# Side-chain changes in a minibinder against an addiction module antidote protein

The target is a bacterial addiction module antidote protein, or possibly one domain of it. Its binding site combines helical surfaces, rich in aromatic and charged residues, with a basic N-terminal loop.

Target sequence: MRKRKFRTFDEFEVEYYKKHPEELKSYIEVALEEFQKDGDERAFLAAIAVAAKVRGGVSKLSKQTGLNRENLYRSFFKSDPRLSNFVKIINSLGISLRIA

Starting minibinder, 87 residues: NKKEFRPVSEETKEKARKLLARIDALKEEHKDSEDALNLLDFAEELARETLKGADADSVRLMAKRLAFFMFVLGIEEAQNALKEIAA

Each variant is compared with the reference, the best design up to that point, and its changes are carried forward only if it becomes the new reference. All structures and effects described here are computed rather than measured.

## 1. R65K/F69R

The binder is altered by R65K/F69R, and its predicted grip loosens greatly. On helix 3, K65 preserves the salt bridges to target D10 and E13. R69 hydrogen-bonds to target Y16 and Y17 but loses the phenylalanine's contact with target F12. A charge among these aromatic rings is the likelier cause.

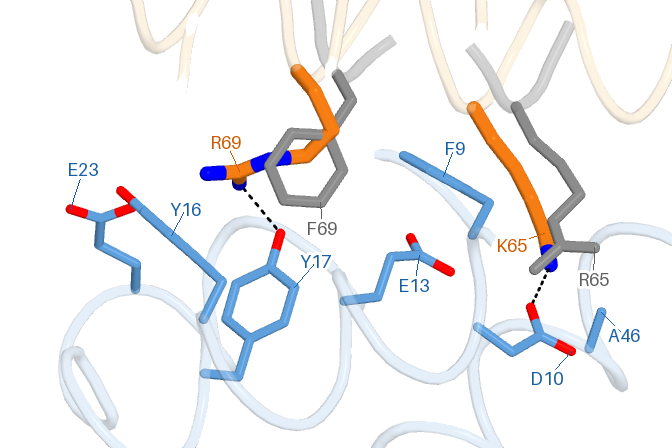
R65K/F69R, with old side chains gray, new ones orange and target residues, including F9, E13 and Y16, blue. Here and below, any dashes link polar atoms that lie close in one sampled model; some don't hold up in repeat predictions, and the text doesn't count them.

## 2. D35E/L37M/R60I

In complex with the target, D35E/L37M/R60I is predicted to bind less favorably than the reference. Positions 35 and 60 give up salt bridges to target K19 and D40, respectively, and M37 only grazes target R2, against which the leucine rested. Any of these losses may contribute.

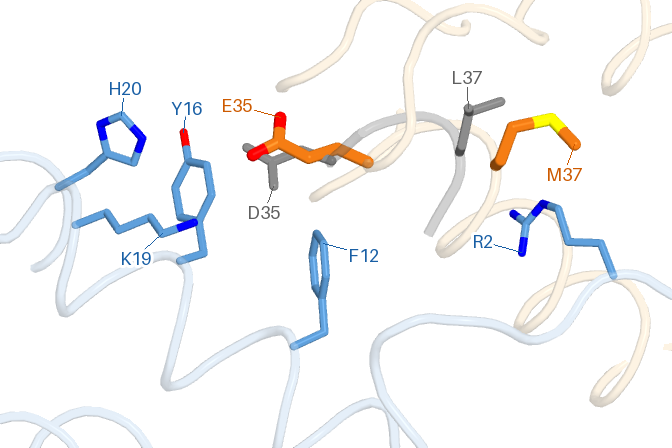
D35E and L37M beside target R2, F12 and K19.

## 3. F42Q/D57Q

Should F42Q/D57Q be made, recognition is expected to deteriorate. F42, on helix 2, nestles against target R4, F6, R7, T8, F9 and F12, whereas glutamine reaches only F9. Although Q57 gains contact with target R42, the binder shifts, suggesting that the ring helps to seat it.

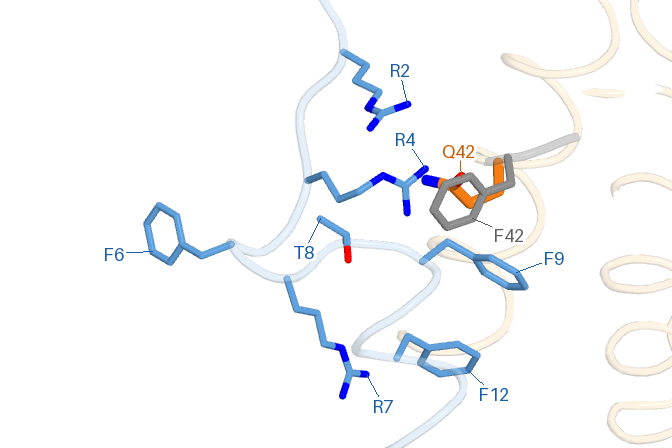
F42Q with target R4, F6, F9 and F12.

## 4. K3G/H30N

With K3G/H30N, the binder's predicted grip tightens, and this variant becomes the reference. Neither position 3, in a loop, nor position 30, on helix 1, touches the target steadily before or after. Elsewhere, binder L37 gains a backbone hydrogen bond to target R2 while some other contacts lapse. The contacts offer no direct explanation for the gain.

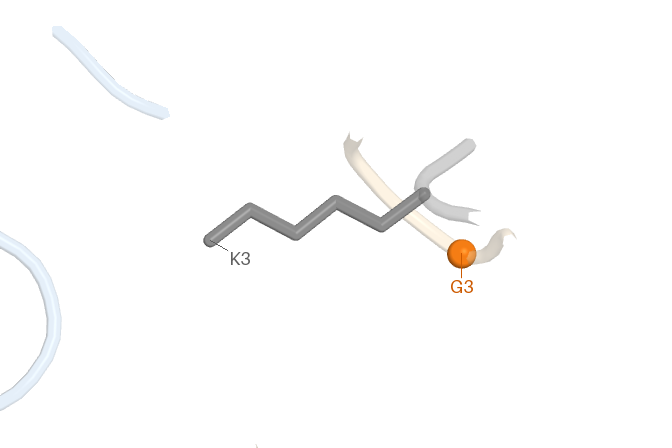
K3G, with the old binder laid onto the new pose and no target residue near enough to draw.

## 5. D41P/M62V/F68I

In simulations, D41P/M62V/F68I is predicted to bind less favorably than the reference. P41 removes a salt bridge to target R2 and may strain helix 2, and the shorter V62 scarcely reaches target F9. I68 keeps target Y27 but exchanges Y17 and S26 for V30 and A31.

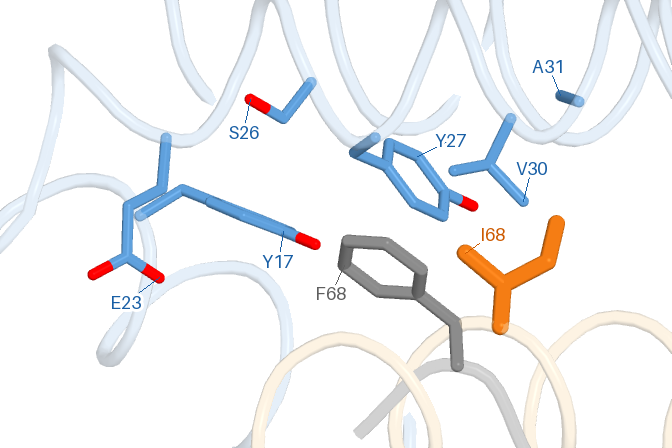
F68I among target Y17, S26, Y27, V30 and A31.

## 6. N38W/K64N/F69Y

Should N38W/K64N/F69Y be introduced, predicted recognition deteriorates sharply. W38 spreads over the target's N-terminal loop but forfeits a hydrogen bond to R2 there, and N64 loses the salt bridges to target D38 and D40. Y69 hydrogen-bonds to target E13 and Y17 while leaving F12. The new contacts apparently cannot offset the losses.

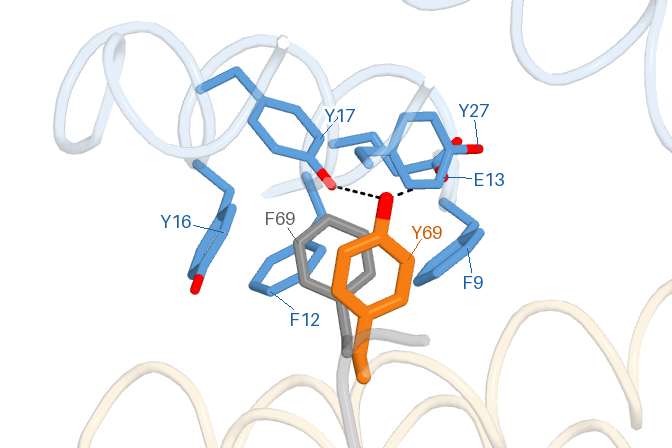
F69Y beside target F12, E13, Y16 and Y17.

## 7. N38D/R60K/F68H

The changes N38D/R60K/F68H loosen the computed grip. D38 leaves target R2 and F12 to pair with R7, and K60 fails to sustain the salt bridge to target D40. H68 hydrogen-bonds to target Y17 and still meets Y27, but offers less nonpolar surface than phenylalanine.

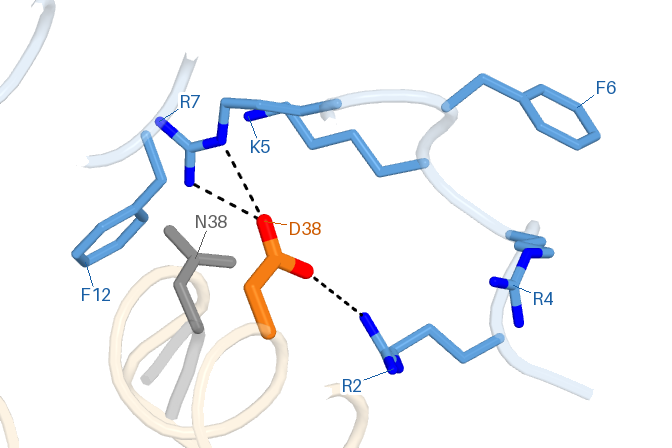
N38D with target R2, R7 and F12.

## 8. L37Q/D57E/R60K

Modelled with the target, L37Q/D57E/R60K is expected to bind less favorably than the reference. Q37 loses both packing and a backbone hydrogen bond with target R2. Although E57 and K60 conserve charge, the salt bridges to target R42 and D40 disappear, which suggests that side-chain length and shape matter here.

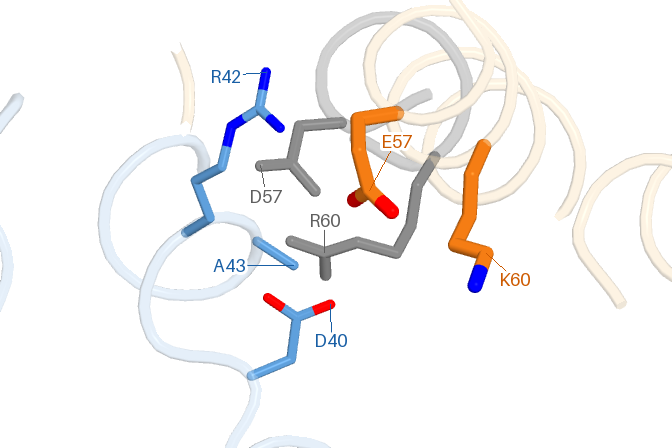
D57E and R60K opposite target D40, R42 and A43.

## 9. F42M/F69W/V72E

Should F42M/F69W/V72E be made, recognition is predicted to suffer greatly. M42 holds target F9 and F12 but releases the loop residues R4 and T8. E72 loses the valine's contact with target E23, plausibly through charge repulsion. W69 keeps the phenylalanine's partners and adds a hydrogen bond to target E13, so its contacts reveal no obvious penalty.

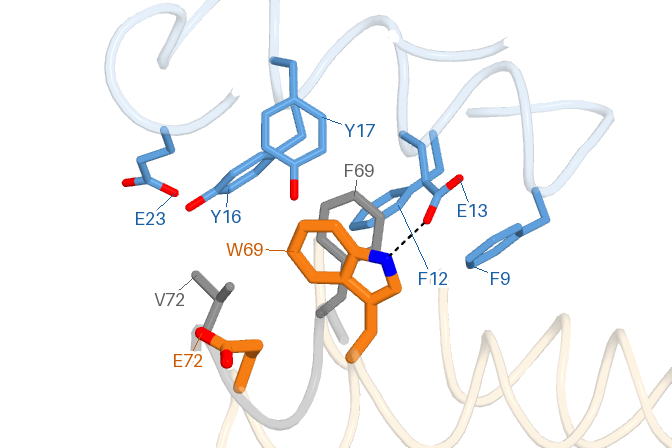
F69W and V72E near target E13, Y16, Y17 and E23.

## 10. F42I/L61K/F69V

The binder is altered by F42I/L61K/F69V, and its predicted grip weakens severely. It cannot be placed reliably on the target, so its new contacts are unknown. Two broadly packed rings give way to smaller, branched side chains, and a positive charge replaces the leucine beside target R42 and A43; each could be costly.

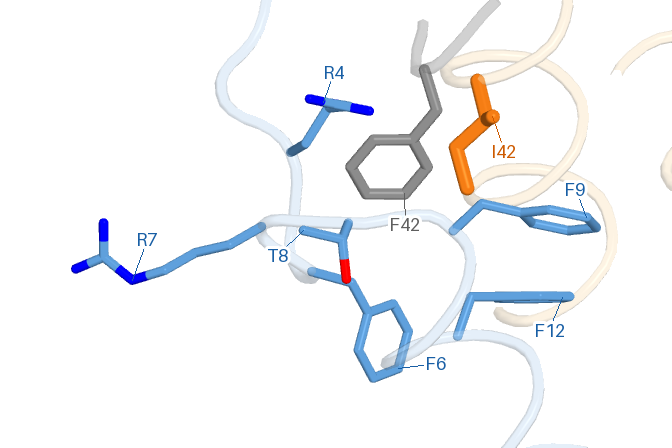
F42I with target R4, T8, F9 and F12.

## 11. D41N/L61N

In the simulated complex, D41N/L61N is predicted to bind less favorably than the reference. Neutral N41 loses the salt bridge to target R2, and binder L37 and N38 lose their hydrogen bonds to the same arginine, hinting at a cooperative network. Polar N61 abandons target R42 and A43 and merely brushes A46.

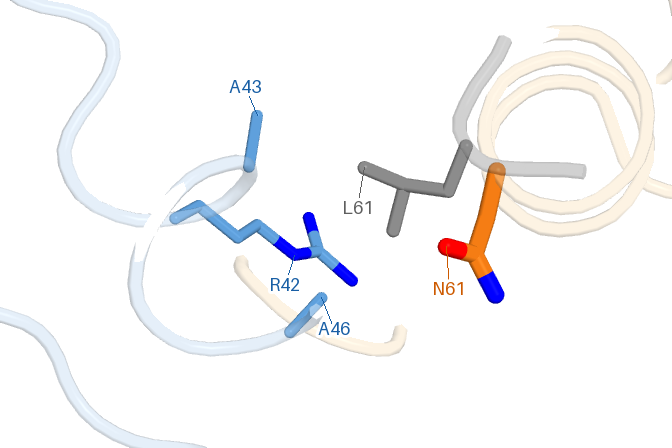
L61N beside target R42, A43 and A46.

## 12. D57N/R60K

Should D57N/R60K be introduced, predicted recognition declines. N57 lacks the charge that paired with target R42, and K60 has no lasting contact with target D40. As in variant 8, a poorer result accompanies the loss of these neighboring salt bridges.

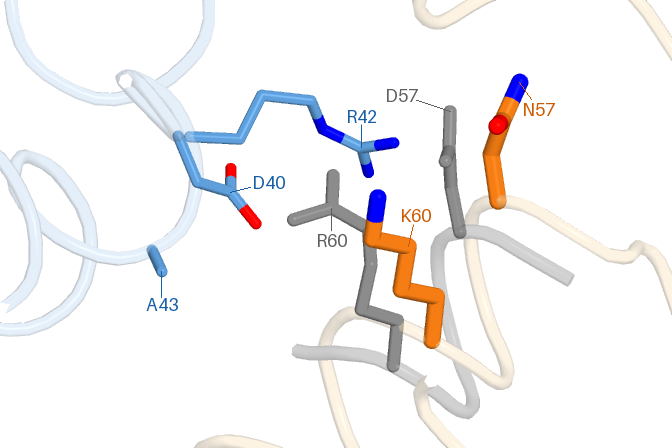
D57N and R60K facing target D40 and R42.

## 13. F69L/V72I/L73M

With F69L/V72I/L73M, the modelled grip tightens, and these changes join K3G/H30N in the reference. L69 retains target F9, Y16 and Y17 while relinquishing F12 and E13. I72 adds target Y16 to its contact with E23, and M73 lies against target F12 and Y16, where leucine only skimmed Y16. The three probably share the aromatic surface more effectively, though none can be credited alone.

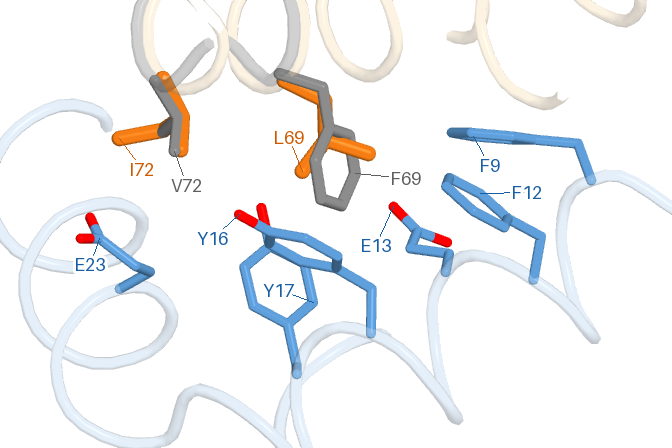
F69L and V72I with target F9, Y16, Y17 and E23.

## 14. R65F/F68I

In simulations, R65F/F68I is predicted to bind far less favorably than the reference. F65 gains packing against target Y27, A43, A46 and A47 but sacrifices the salt bridges to target D10 and E13, while I68 loses target S26. Extra nonpolar contact seems a poor substitute for pairing those acids.

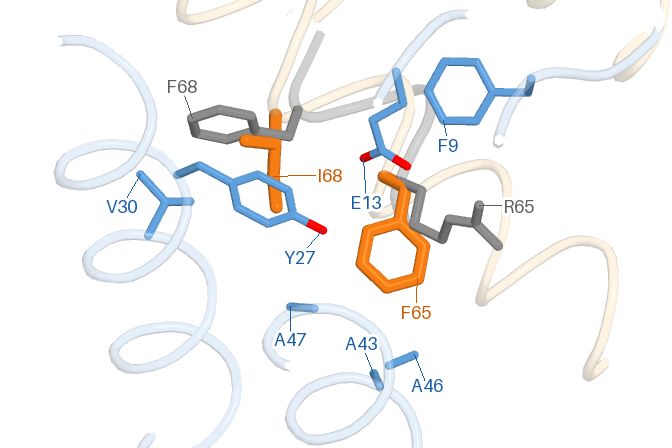
R65F and F68I among target F9, E13, Y27 and A46.

## 15. F42A/R65F/F68M

Should F42A/R65F/F68M be made, recognition is expected to deteriorate markedly. No dependable arrangement of the complex emerges, so only the former contacts can guide interpretation. Alanine removes the ring that lay along the target loop, F65 cannot form salt bridges with target D10 and E13, and methionine replaces the ring against target S26, Y27 and V30.

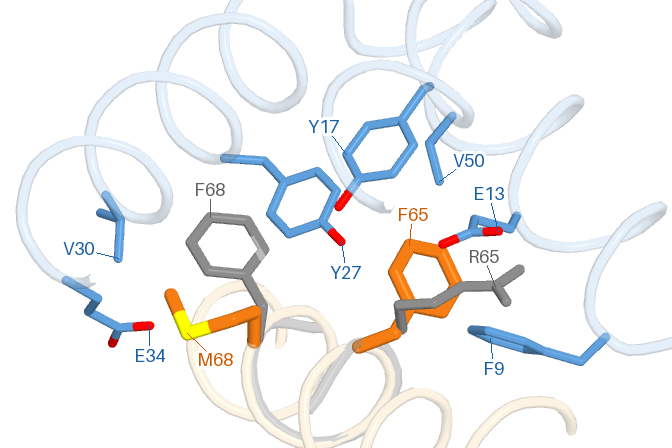
R65F and F68M, laid onto the earlier design's pose, near target F9, E13, Y27 and V30.

## 16. N1S/M73F

The changes N1S/M73F leave the predicted grip about as it was, and the reference stands. S1 largely withdraws from target K78, and F73 keeps target Y16 but not F12. These contacts appear dispensable, unless the effects offset each other.

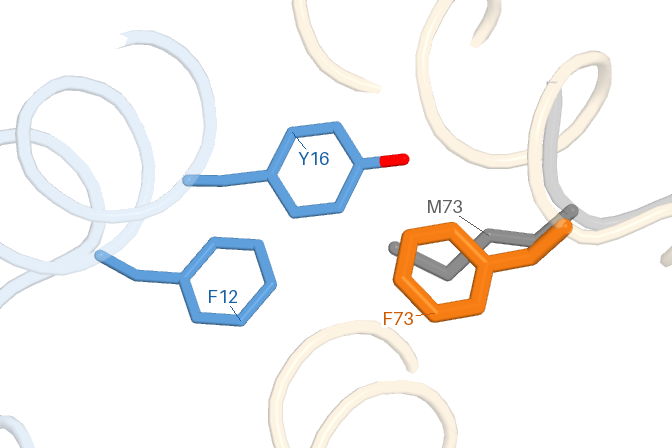
M73F beside target F12 and Y16.

## 17. L37D/L61E/F68N

In the modelled complex, L37D/L61E/F68N is expected to bind far less favorably than the reference. D37 and E61 form salt bridges to target R2 and R42, respectively, but binder N38 and D57 lose their bonds to those arginines. N68 hydrogen-bonds to target Y17 while losing S26 and V30. The new polar pairs probably fail to repay the loss of hydrophobic packing.

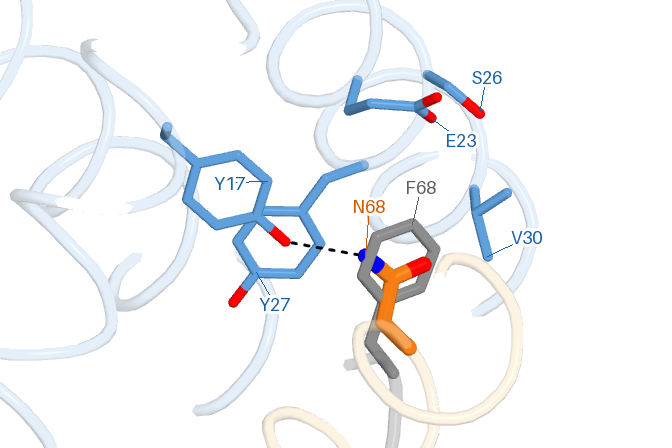
F68N with target Y17, S26, Y27 and V30.

## What the predictions favor

The best design is variant 13, which carries K3G/H30N/F69L/V72I/L73M and is predicted to bind far better than the starting design.

Final sequence: NKGEFRPVSEETKEKARKLLARIDALKEENKDSEDALNLLDFAEELARETLKGADADSVRLMAKRLAFLMFIMGIEEAQNALKEIAA

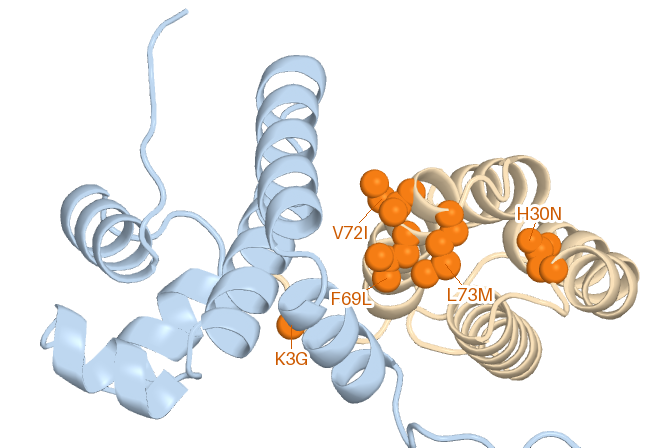
The final complex, with the target pale blue, the binder pale orange and side chains that differ from the start as orange spheres.

Binder helices 2 and 3 carry the interface. Because every variant combines changes, the preferences of single positions remain inferences. The predictions favor a hydrophobic center, with phenylalanine at 42 against the target loop, F9 and F12, leucine at 61 against target R42 and A43, and phenylalanine at 68 against target Y27. Nonpolar L69, I72 and M73 together suit the surface around target Y16, and position 73 appears to tolerate phenylalanine.

Around this center, the predictions favor matched charges: binder D41 with target R2, binder D57 with target R42, binder R60 and K64 with target D40, and binder R65 with target D10 and E13. They disfavor smaller side chains at 42, polar or charged ones at 61, 68 and 69, and changes that break these salt bridges, even when charge is conserved. Against this target, a new hydrogen bond or salt bridge is not expected to compensate for lost nonpolar packing.